An arginine on a surface loop of the target, thiazole tautomerase TenI from Salipaludibacillus, faced a cluster of the binder's acidic side chains at the outset of this run. It was among several basic residues in a site built largely from loops.

Target sequence: MNNEIHVISNGKMPLTKFVEKATLIDSYVDYFHLREKATSAKDLSHCIDHMLQAGIQLDKIIVNDRVDVALTKQVKRVQLNYQSIDTAEVKRTFPTLHVGKSVHSLREAMKEEENGADSIMFGHIFASPSKRALLPRGLTSLQEITKEMTIPVIAIGGIRPDNVKKVFSMGAKGVAVMSGIWESDDPLSAVKDFSRRVPHASTH

Starting binder sequence: NELLDIIEDAYSFLYEVMEDLEAELEFRKRGGGGDDNEDAIEILIEEIEILEALVVFMEALEDFLEEMEEEFEEEEEEEEQ

In silico complex, binder last:
């Protein structure tokens, strides 16, 4: 089974620029998450069209929150947050839609699996960019969650090439990165650094 | 239990706000802001630090409430024996 690299849009660049960068790094990324809180359904739909026209496969696209856009564009994967329609309601209504859920504790993760989530995104793993040494839940919580879950766990928060191997050693199926890729002067080099350090099924 | 659910919703809110602030912070660090960019960076760092402190508090509260539930369950089991 291949371990996954997820890249999440940050809502801070024009969508045309986002597609340009996504196309550049596409061969190193397993999933692109469209997390665009201020973007209209129309503009998000156009962004998906542009990604497809640029050659990014539809199966690699995950839409954050906007189940309506995902369904309309035939995107098969959504990522839900605490403000989204409940996991159980989405799965009951659209049972073939892959539903990921963002969580921040073991209790939440267990509840969401019980509600039918197909994957969990758990964070934050490492310290924020502030210089304070406050770690929300860290690697210990990640290990605990992956031991309890039967569905894939995607880790997020403070993940860099020099710590990504540890994340997978805790049982994560994938990692998600945002600013480390999009804010890099060289996104291609940045994603290659991650890719070189992610354990691959062929490397066992 | 409803109190733990409320705490977890508060977590999720705090993390969503922190993610947005962190994205804005990284954008401004690359020179993406206008005038007063250095002041905005300093304010964002302070805001993120405040939110991190709130998360630590909410985690401690959740741990405390879970411990209380475990103690209550243990007392019931002892009474049944």
């Amino acid at each position: 089974m291949n371990n996954e690299i997820h890249v999440i849009s940050n809502g801070k660049m024009p969508l045309t620029k986002f597609v340009e960068k996504a196309t550049l790094i596409d061969s190193y990324v397993d999933y692109f998450h469209l997390r665009e809180k201020a973007t209209s359904a129309k503009d998000l739909s156009h962004c998906i069209d542009h990604m497809l026209q640029a050659g990014i496969q539809l199966d690699k696209i995950i839409v954050n929150d906007r189940v309506d856009v995902a369904l309309t564009k035939q995107v098969k994967r959504v990522q839900l947050n605490y403000q989204s329609i409940d996991t159980a309601e989405v799965k009951r209504t659209f049972p073939t839609l892959h539903v990921g859920k963002s969580v921040h504790s073991l209790r939440e993760a267990m509840k969401e699996e019980e509600n039918g989530a197909d994957s969990i995104m758990f964070g934050h793993i490492f310290a924020s960019p502030s210089k304070r040494a406050l770690l929300p839940r860290g690697l210990t919580s990640l290990q605990e969650i992956t031991k309890e879950m039967t569905i894939p766990v995607i880790a997020i928060g403070g993940i860099r090439p020099d710590n990504v191997k540890k994340v997978f050693s805790m049982g994560a199926k994938g990692v998600a990165v945002m600013s480390g890729i999009w804010e890099s002067d060289d996104p291609l080099s940045a994603v290659k650094d991650f890719s070189r350090r992610v354990p691959h099924a062929s490397t066992h | 239990n409803e109190l733990l659910d409320i705490i977890e919703d508060a977590y999720s809110f705090l993390y969503e706000v922190m993610e947005d602030l962190e994205a804005e912070l990284e954008f401004r660090k690359r020179g993406g802001g206008g005038d007063d960019n250095e002041d905005a960076i300093e304010i964002l760092i302070e805001e993120i630090e405040i939110l991190e402190a709130l998360v630590v508090f909410m985690e401690a509260l959740e741990d405390f409430l879970e411990e209380m539930e475990e103690e209550f369950e243990e007392e019931e089991e002892e009474e049944e024996q």

All structures and binding effects described here were computational predictions, with no experimental measurements behind them.

The 81-residue minibinder used two helices. Helix 1 ran from the target's Arg107 and Lys111, past His104, Tyr82, Arg35 and Lys37, to Lys12 and Glu183. Helix 2 met the target's Leu134 and that loop arginine, Arg137. Each variant was compared with the template, the best design up to that point.

## Variant 1: F27W

F27W left predicted affinity about the same. The binder's Phe27, on helix 1, had only grazed the target's Glu183, whereas tryptophan rested against both Glu183 and Lys12. Elsewhere, the binder's Glu24 gained packing on Lys12, but its Glu19 and Glu62 lost salt bridges to Arg35 and Arg137, respectively. Gains and losses may have cancelled, and the starting design remained the template.

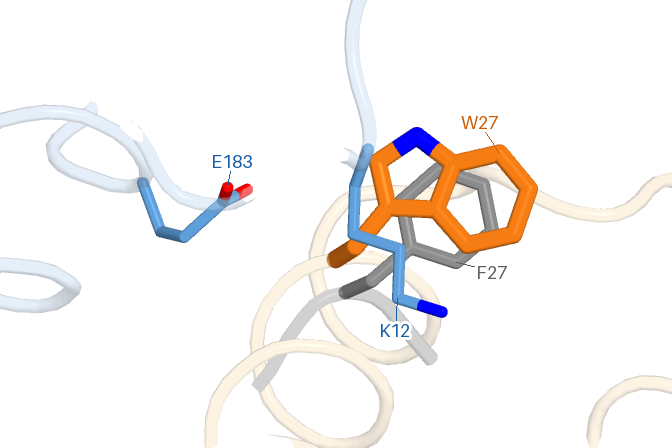
F27W beside the target's Lys12 and Glu183, with the old side chain in gray, the new one in orange and target residues in blue. Throughout, dashed lines are the polar contacts of just the one model drawn; some don't hold up in repeat predictions, and the text doesn't count them.

## Variant 2: S12G/R30Q

With S12G/R30Q, both on helix 1, predicted affinity was higher. The binder's Ser12 had leaned on the target's Tyr82 and hydrogen-bonded to His104 and Glu108; glycine only brushed Tyr82 and His104. Gln30 kept the contact that Arg30 had made with the target's Glu183, but not the hydrogen bond to its backbone. The binder's Asn1 and Glu8 also lost hydrogen bonds, while its Glu24 gained packing on the target's Lys12.

These mostly lost contacts did not explain the gain. Glycine might have let the helix settle more comfortably, but neither edit was tested alone. Both entered the template.

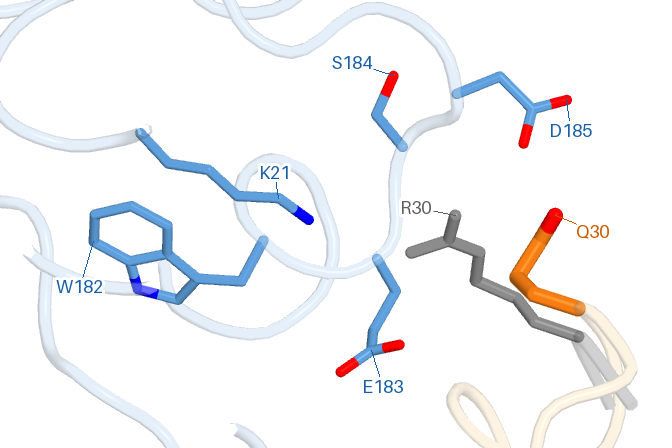
R30Q with the target's Trp182, Glu183, Ser184 and Asp185.

## Variant 3: F13H/E49Q

F13H/E49Q was inferior by the score. On helix 1, Phe13 had lain against the target's Tyr82, and histidine kept that contact and added a hydrogen bond. Position 49, on helix 2, made no lasting target contact with either side chain. A smaller, more polar ring may have been a poorer partner for the tyrosine, although the charge removed at 49 could also have mattered. Neither edit was kept.

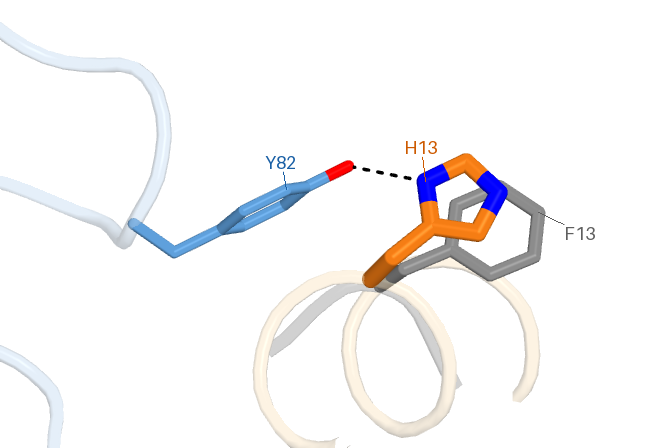
F13H next to the target's Tyr82.

## Variant 4: E59D

Predicted affinity was essentially unchanged by E59D. In the template, Glu59 on helix 2 rested against the target's Arg137. The shorter aspartate did so too, adding a salt bridge and a hydrogen bond from its backbone. Exposed polar pairs must compete with water, which may be why these earned nothing. Glu59 stayed.

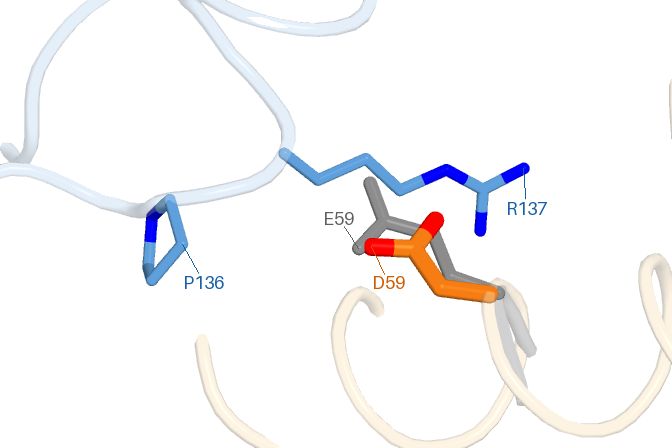
E59D with the target's Pro136 and Arg137.

## Variant 5: A23H/E24Q

A23H/E24Q gave a far lower predicted affinity. Both helix 1 residues had packed against the target's Lys12, and Glu24 had also formed a salt bridge with it. The variant could not be placed reliably on the target, so its new contacts were unknown. Histidine may have been too large for the alanine's space, or neutralizing the glutamate may have removed an anchor. The template stood.

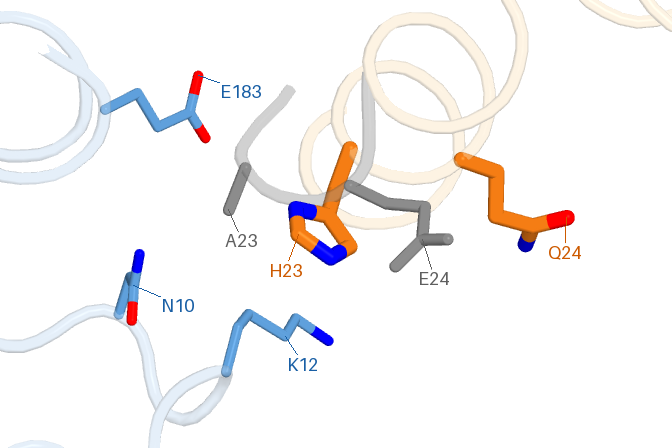
A23H/E24Q with the target's Asn10, Lys12 and Glu183.

## Variant 6: Q30H/G31H

Q30H/G31H was superior by the score. His30 lay against the target's Glu183, as Gln30 had, and restored the hydrogen bond to its backbone. His31 added another hydrogen bond to Glu183, where glycine had made no stable contact. Elsewhere, the binder's Glu59 regained a salt bridge to Arg137, and its Glu26 came away from Glu183.

Histidine can donate hydrogen bonds to both carbonyl and carboxylate oxygens, so the pair plausibly suited this acidic end of the site. Their separate shares were unknown, and both were carried forward.

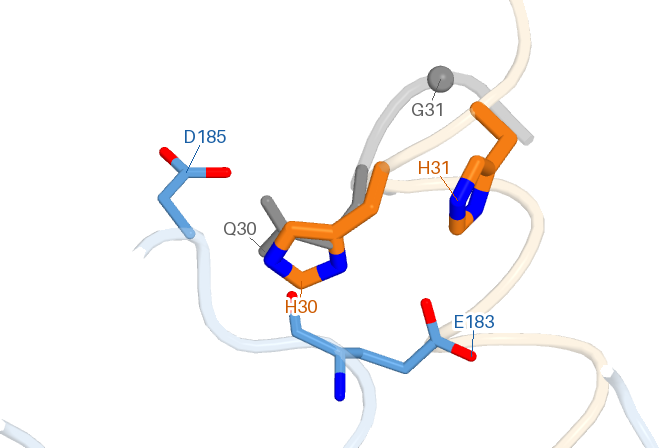
Q30H/G31H near the target's Glu183 and Asp185.

## Variant 7: F27W

On the new template, F27W made no appreciable difference to predicted affinity. The binder's Phe27 now contacted the target's Lys12 and Glu183. Tryptophan kept both and reached Met13 as well, while the binder's Glu62 lost its salt bridge to Arg137. The extra ring surface brought no net benefit, and phenylalanine stayed.

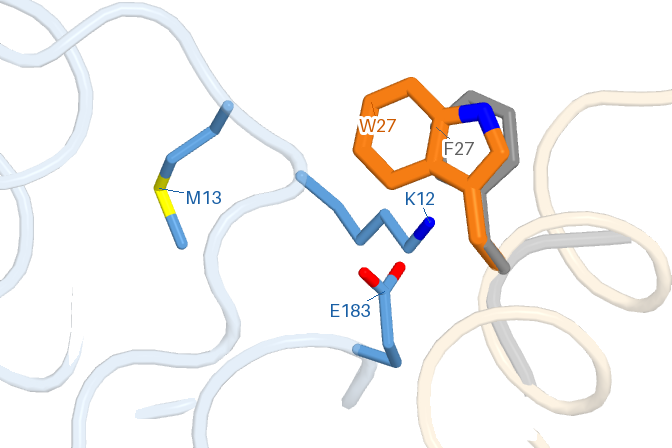
F27W among the target's Lys12, Met13 and Glu183.

## Variant 8: E22D

E22D was level with the template by the score. Glu22, on helix 1, had only skimmed the target's His124 and Ser179, and aspartate skimmed Ser179 alone. Shortening so loosely engaged a side chain probably left little to lose. The edit was not adopted.

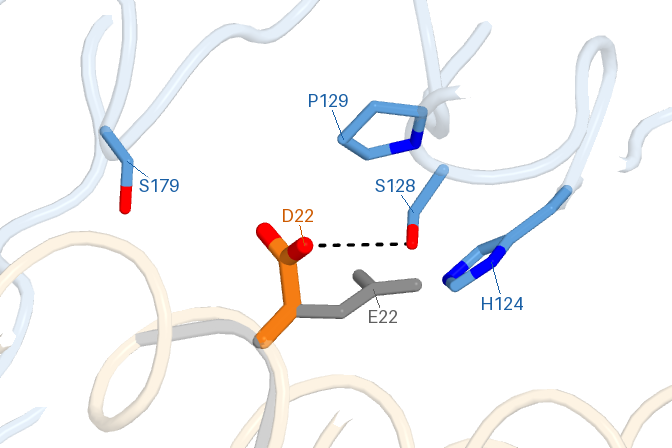
E22D with the target's His124, Ser128, Pro129 and Ser179.

## Variant 9: Y11F

After Y11F, predicted affinity was much as before. Tyrosine and phenylalanine both packed from helix 1 against the target's His104, suggesting that the ring made the contact and the hydroxyl was dispensable. The template kept Tyr11.

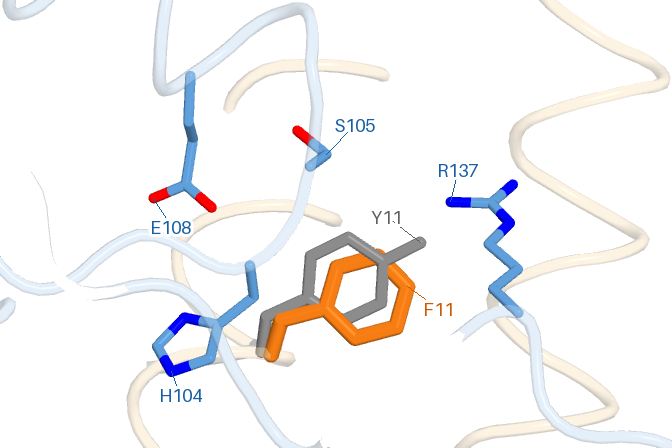
Y11F with the target's His104, Ser105, Glu108 and Arg137.

## Variant 10: E19M

Predicted affinity was higher with E19M. The binder's Glu19, in the middle of helix 1, had formed a salt bridge with the target's Arg35. Methionine instead lay along Arg35 and reached Ile156, on a strand of the target.

As a single edit, this one could take the credit. A flexible nonpolar side chain probably suited the isoleucine and the arginine's hydrocarbon stem, without the cost of stripping water from a carboxylate. Arg35 also still had the binder's Glu16 and Asp20 as charge partners. Met19 joined the template.

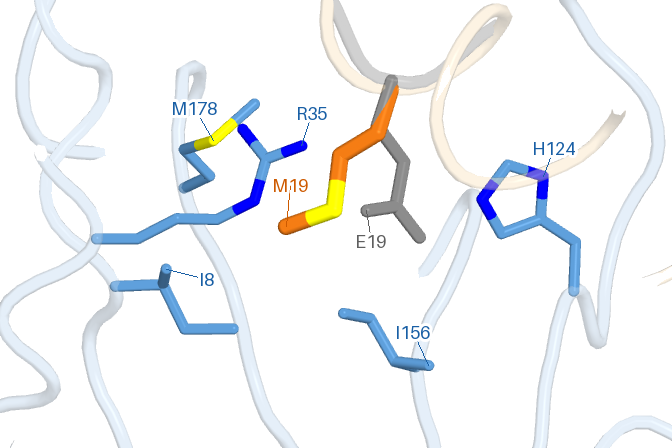
E19M among the target's Ile8, Arg35, His124, Ile156 and Met178.

## Variant 11: E8R/M18Y

For E8R/M18Y, both on helix 1, predicted affinity was lower. The binder's Glu8 had contacted the target's Arg107 and Glu108 and made salt bridges to Arg107 and Lys111. Arg8 lost those bridges and set its own positive charge beside Arg107. Tyr18 packed against the target's His124, as methionine had.

The binder's Leu4 also left Arg107 and its Asp5 lost both salt bridges, although its Glu66 picked up Arg107. Repulsion may have loosened this end of the helix, but an effect of Tyr18 could not be excluded. Both edits were dropped.

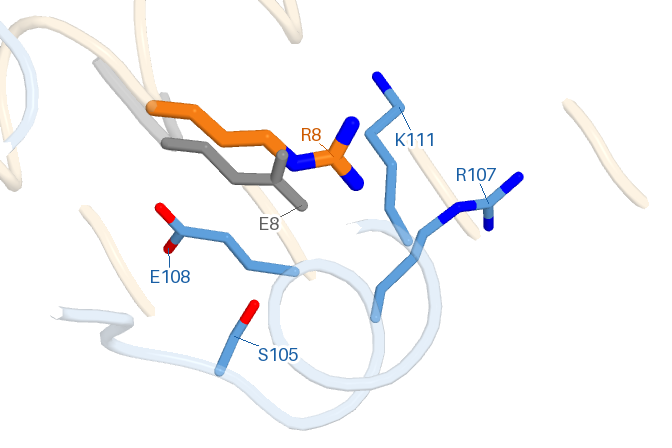
E8R facing the target's Ser105, Arg107, Glu108 and Lys111.

## Variant 12: F27W

F27W, now alongside Met19, again left predicted affinity about level. Tryptophan kept the binder's contact with the target's Lys12 but lost the one Phe27 had made with Glu183. Across these templates the larger ring appeared tolerated but unrewarded, and it was not retained.

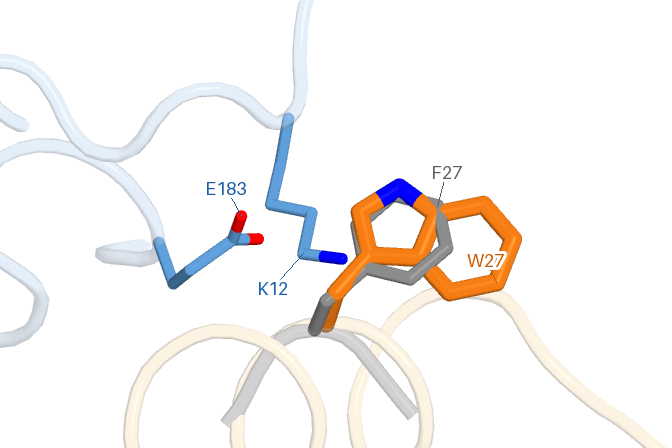
F27W with the target's Lys12 and Glu183.

## Variant 13: E8I/E52D

The E8I/E52D variant was inferior by the score. The binder's Ile8 touched only the target's Glu108, giving up Arg107 and Lys111, and Asp5 again lost its bridges to both. On helix 2, Glu52 had hydrogen-bonded to the side chain and backbone of the target's Ser128; aspartate, apparently too short, merely brushed Ala127. The binder's Asp63 also lost its bridge to Arg137. Either edit could have been responsible, and neither was kept.

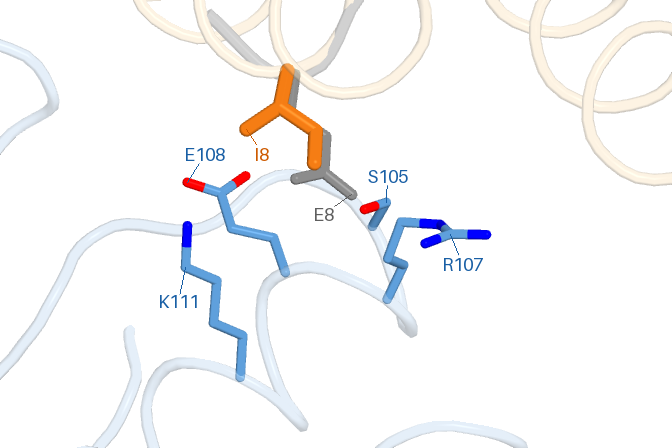
E8I with the target's Ser105, Arg107, Glu108 and Lys111.

## Variant 14: D20E/F27L

D20E/F27L lowered predicted affinity. On helix 1, Asp20 had bridged the target's Arg35 and Lys37, whereas the longer glutamate held only Arg35. Leu27 scarcely reached the target's Lys12 and Glu183, which phenylalanine had covered. Poorer charge geometry, the missing ring or both may have outweighed new contacts from the binder's Glu26 to Gly180 and Glu52 to Ala127. The template was unchanged.

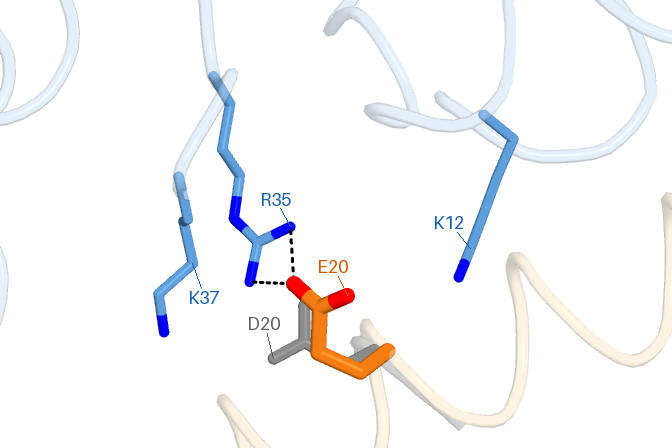
D20E with the target's Lys12, Arg35 and Lys37.

## Variant 15: E49K/E59Q

The score did not distinguish E49K/E59Q from the template. On helix 2, Glu49 had by now acquired a hydrogen bond to the target's Ser130, while lysine only grazed Ser130 and Lys131. Gln59 gave up the glutamate's packing and hydrogen bonds with the target's Arg137, remaining loosely near it and Pro136. Those contacts evidently contributed little net benefit. The edits were not carried forward.

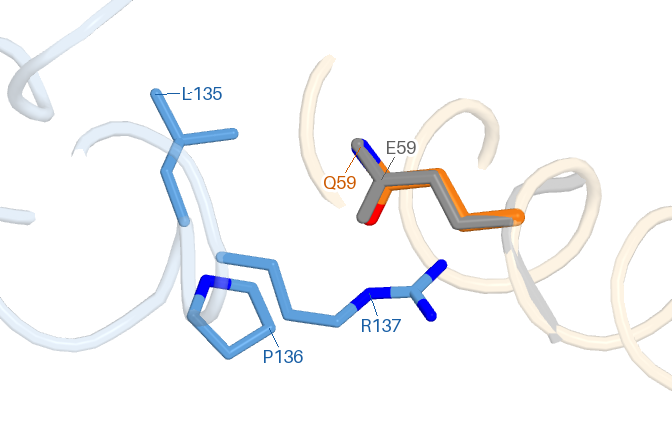
E59Q beside the target's Leu135, Pro136 and Arg137.

## Variant 16: E8F

With E8F, predicted affinity held about steady. The binder's Phe8 could not make the glutamate's salt bridges, but it spread across the target's Arg107, Glu108 and Lys111. The binder's Asp5 lost its bridge to Arg107 but kept Lys111, and its Glu16, Glu22 and Glu62 gained hydrogen bonds.

A negative charge at position 8 therefore seemed replaceable. The ring may have compensated by covering the two basic side chains, which neither arginine nor isoleucine had fully done. Glu8 remained.

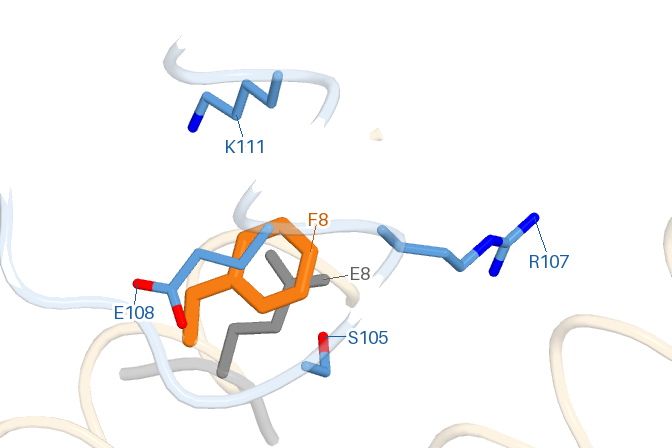
E8F with the target's Ser105, Arg107, Glu108 and Lys111.

## Variant 17: L4Q/Y15V

Predicted affinity was lower for L4Q/Y15V, both on helix 1. Gln4 kept the leucine's contact with the target's Arg107 and added a hydrogen bond, although the binder's Glu8 stopped packing there. Tyr15 had spanned the target's His104, Gly123 and His124, while valine reached only His104. Losing that broad aromatic contact was the likelier cause, though it was not isolated. Neither edit was kept.

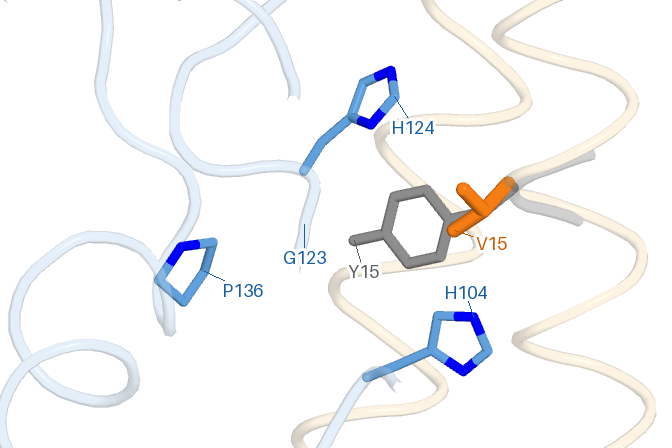
Y15V with the target's His104, Gly123, His124 and Pro136.

## What the target wanted

The best design overall was variant 10, which differed from the start by S12G/E19M/R30H/G31H. Its predicted affinity was far higher than the starting binder's, and its interface was modelled with confidence.

Final binder sequence: NELLDIIEDAYGFLYEVMMDLEAELEFRKHHGGGDDNEDAIEILIEEIEILEALVVFMEALEDFLEEMEEEFEEEEEEEEQ

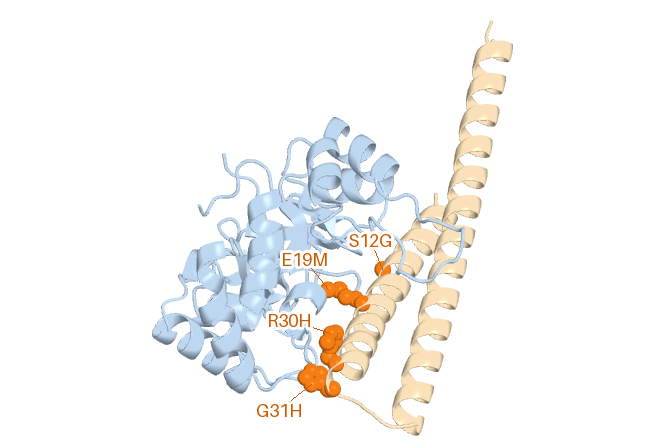
The whole final complex, with the target in pale blue, the binder in pale orange and the side chains that differ from the start as orange spheres.

The predictions favored a helix 1 that combined nonpolar packing with well-placed acids. The clearest preference was methionine at binder position 19, against the target's Arg35 and Ile156. Paired edits supported histidines at 30 and 31 for Glu183, and glycine at 12. They also argued for keeping Phe13 on Tyr82, Tyr15 across His104 and His124, and an aromatic ring at 27 beside Lys12.

The favored design met the target's basic residues with acids: Asp5 and Glu8 for Arg107 and Lys111, Glu16 and Asp20 for Arg35 and Lys37, and Glu24, next to the small Ala23, for Lys12. On helix 2, Glu52 held Ser128, and Glu62 and Asp63 paired with Arg137. Binder positions 11, 22, 49 and 59 tolerated some change, and position 8 accepted phenylalanine.

The changes to avoid, each seen only in a pair, were arginine or isoleucine at 8, a more polar ring at 13, smaller side chains at 15 or 27, and altered acid length at 20 or 52. Above all, the predictions disfavored adding bulk at 23 while removing the charge at 24, both facing the target's Lys12.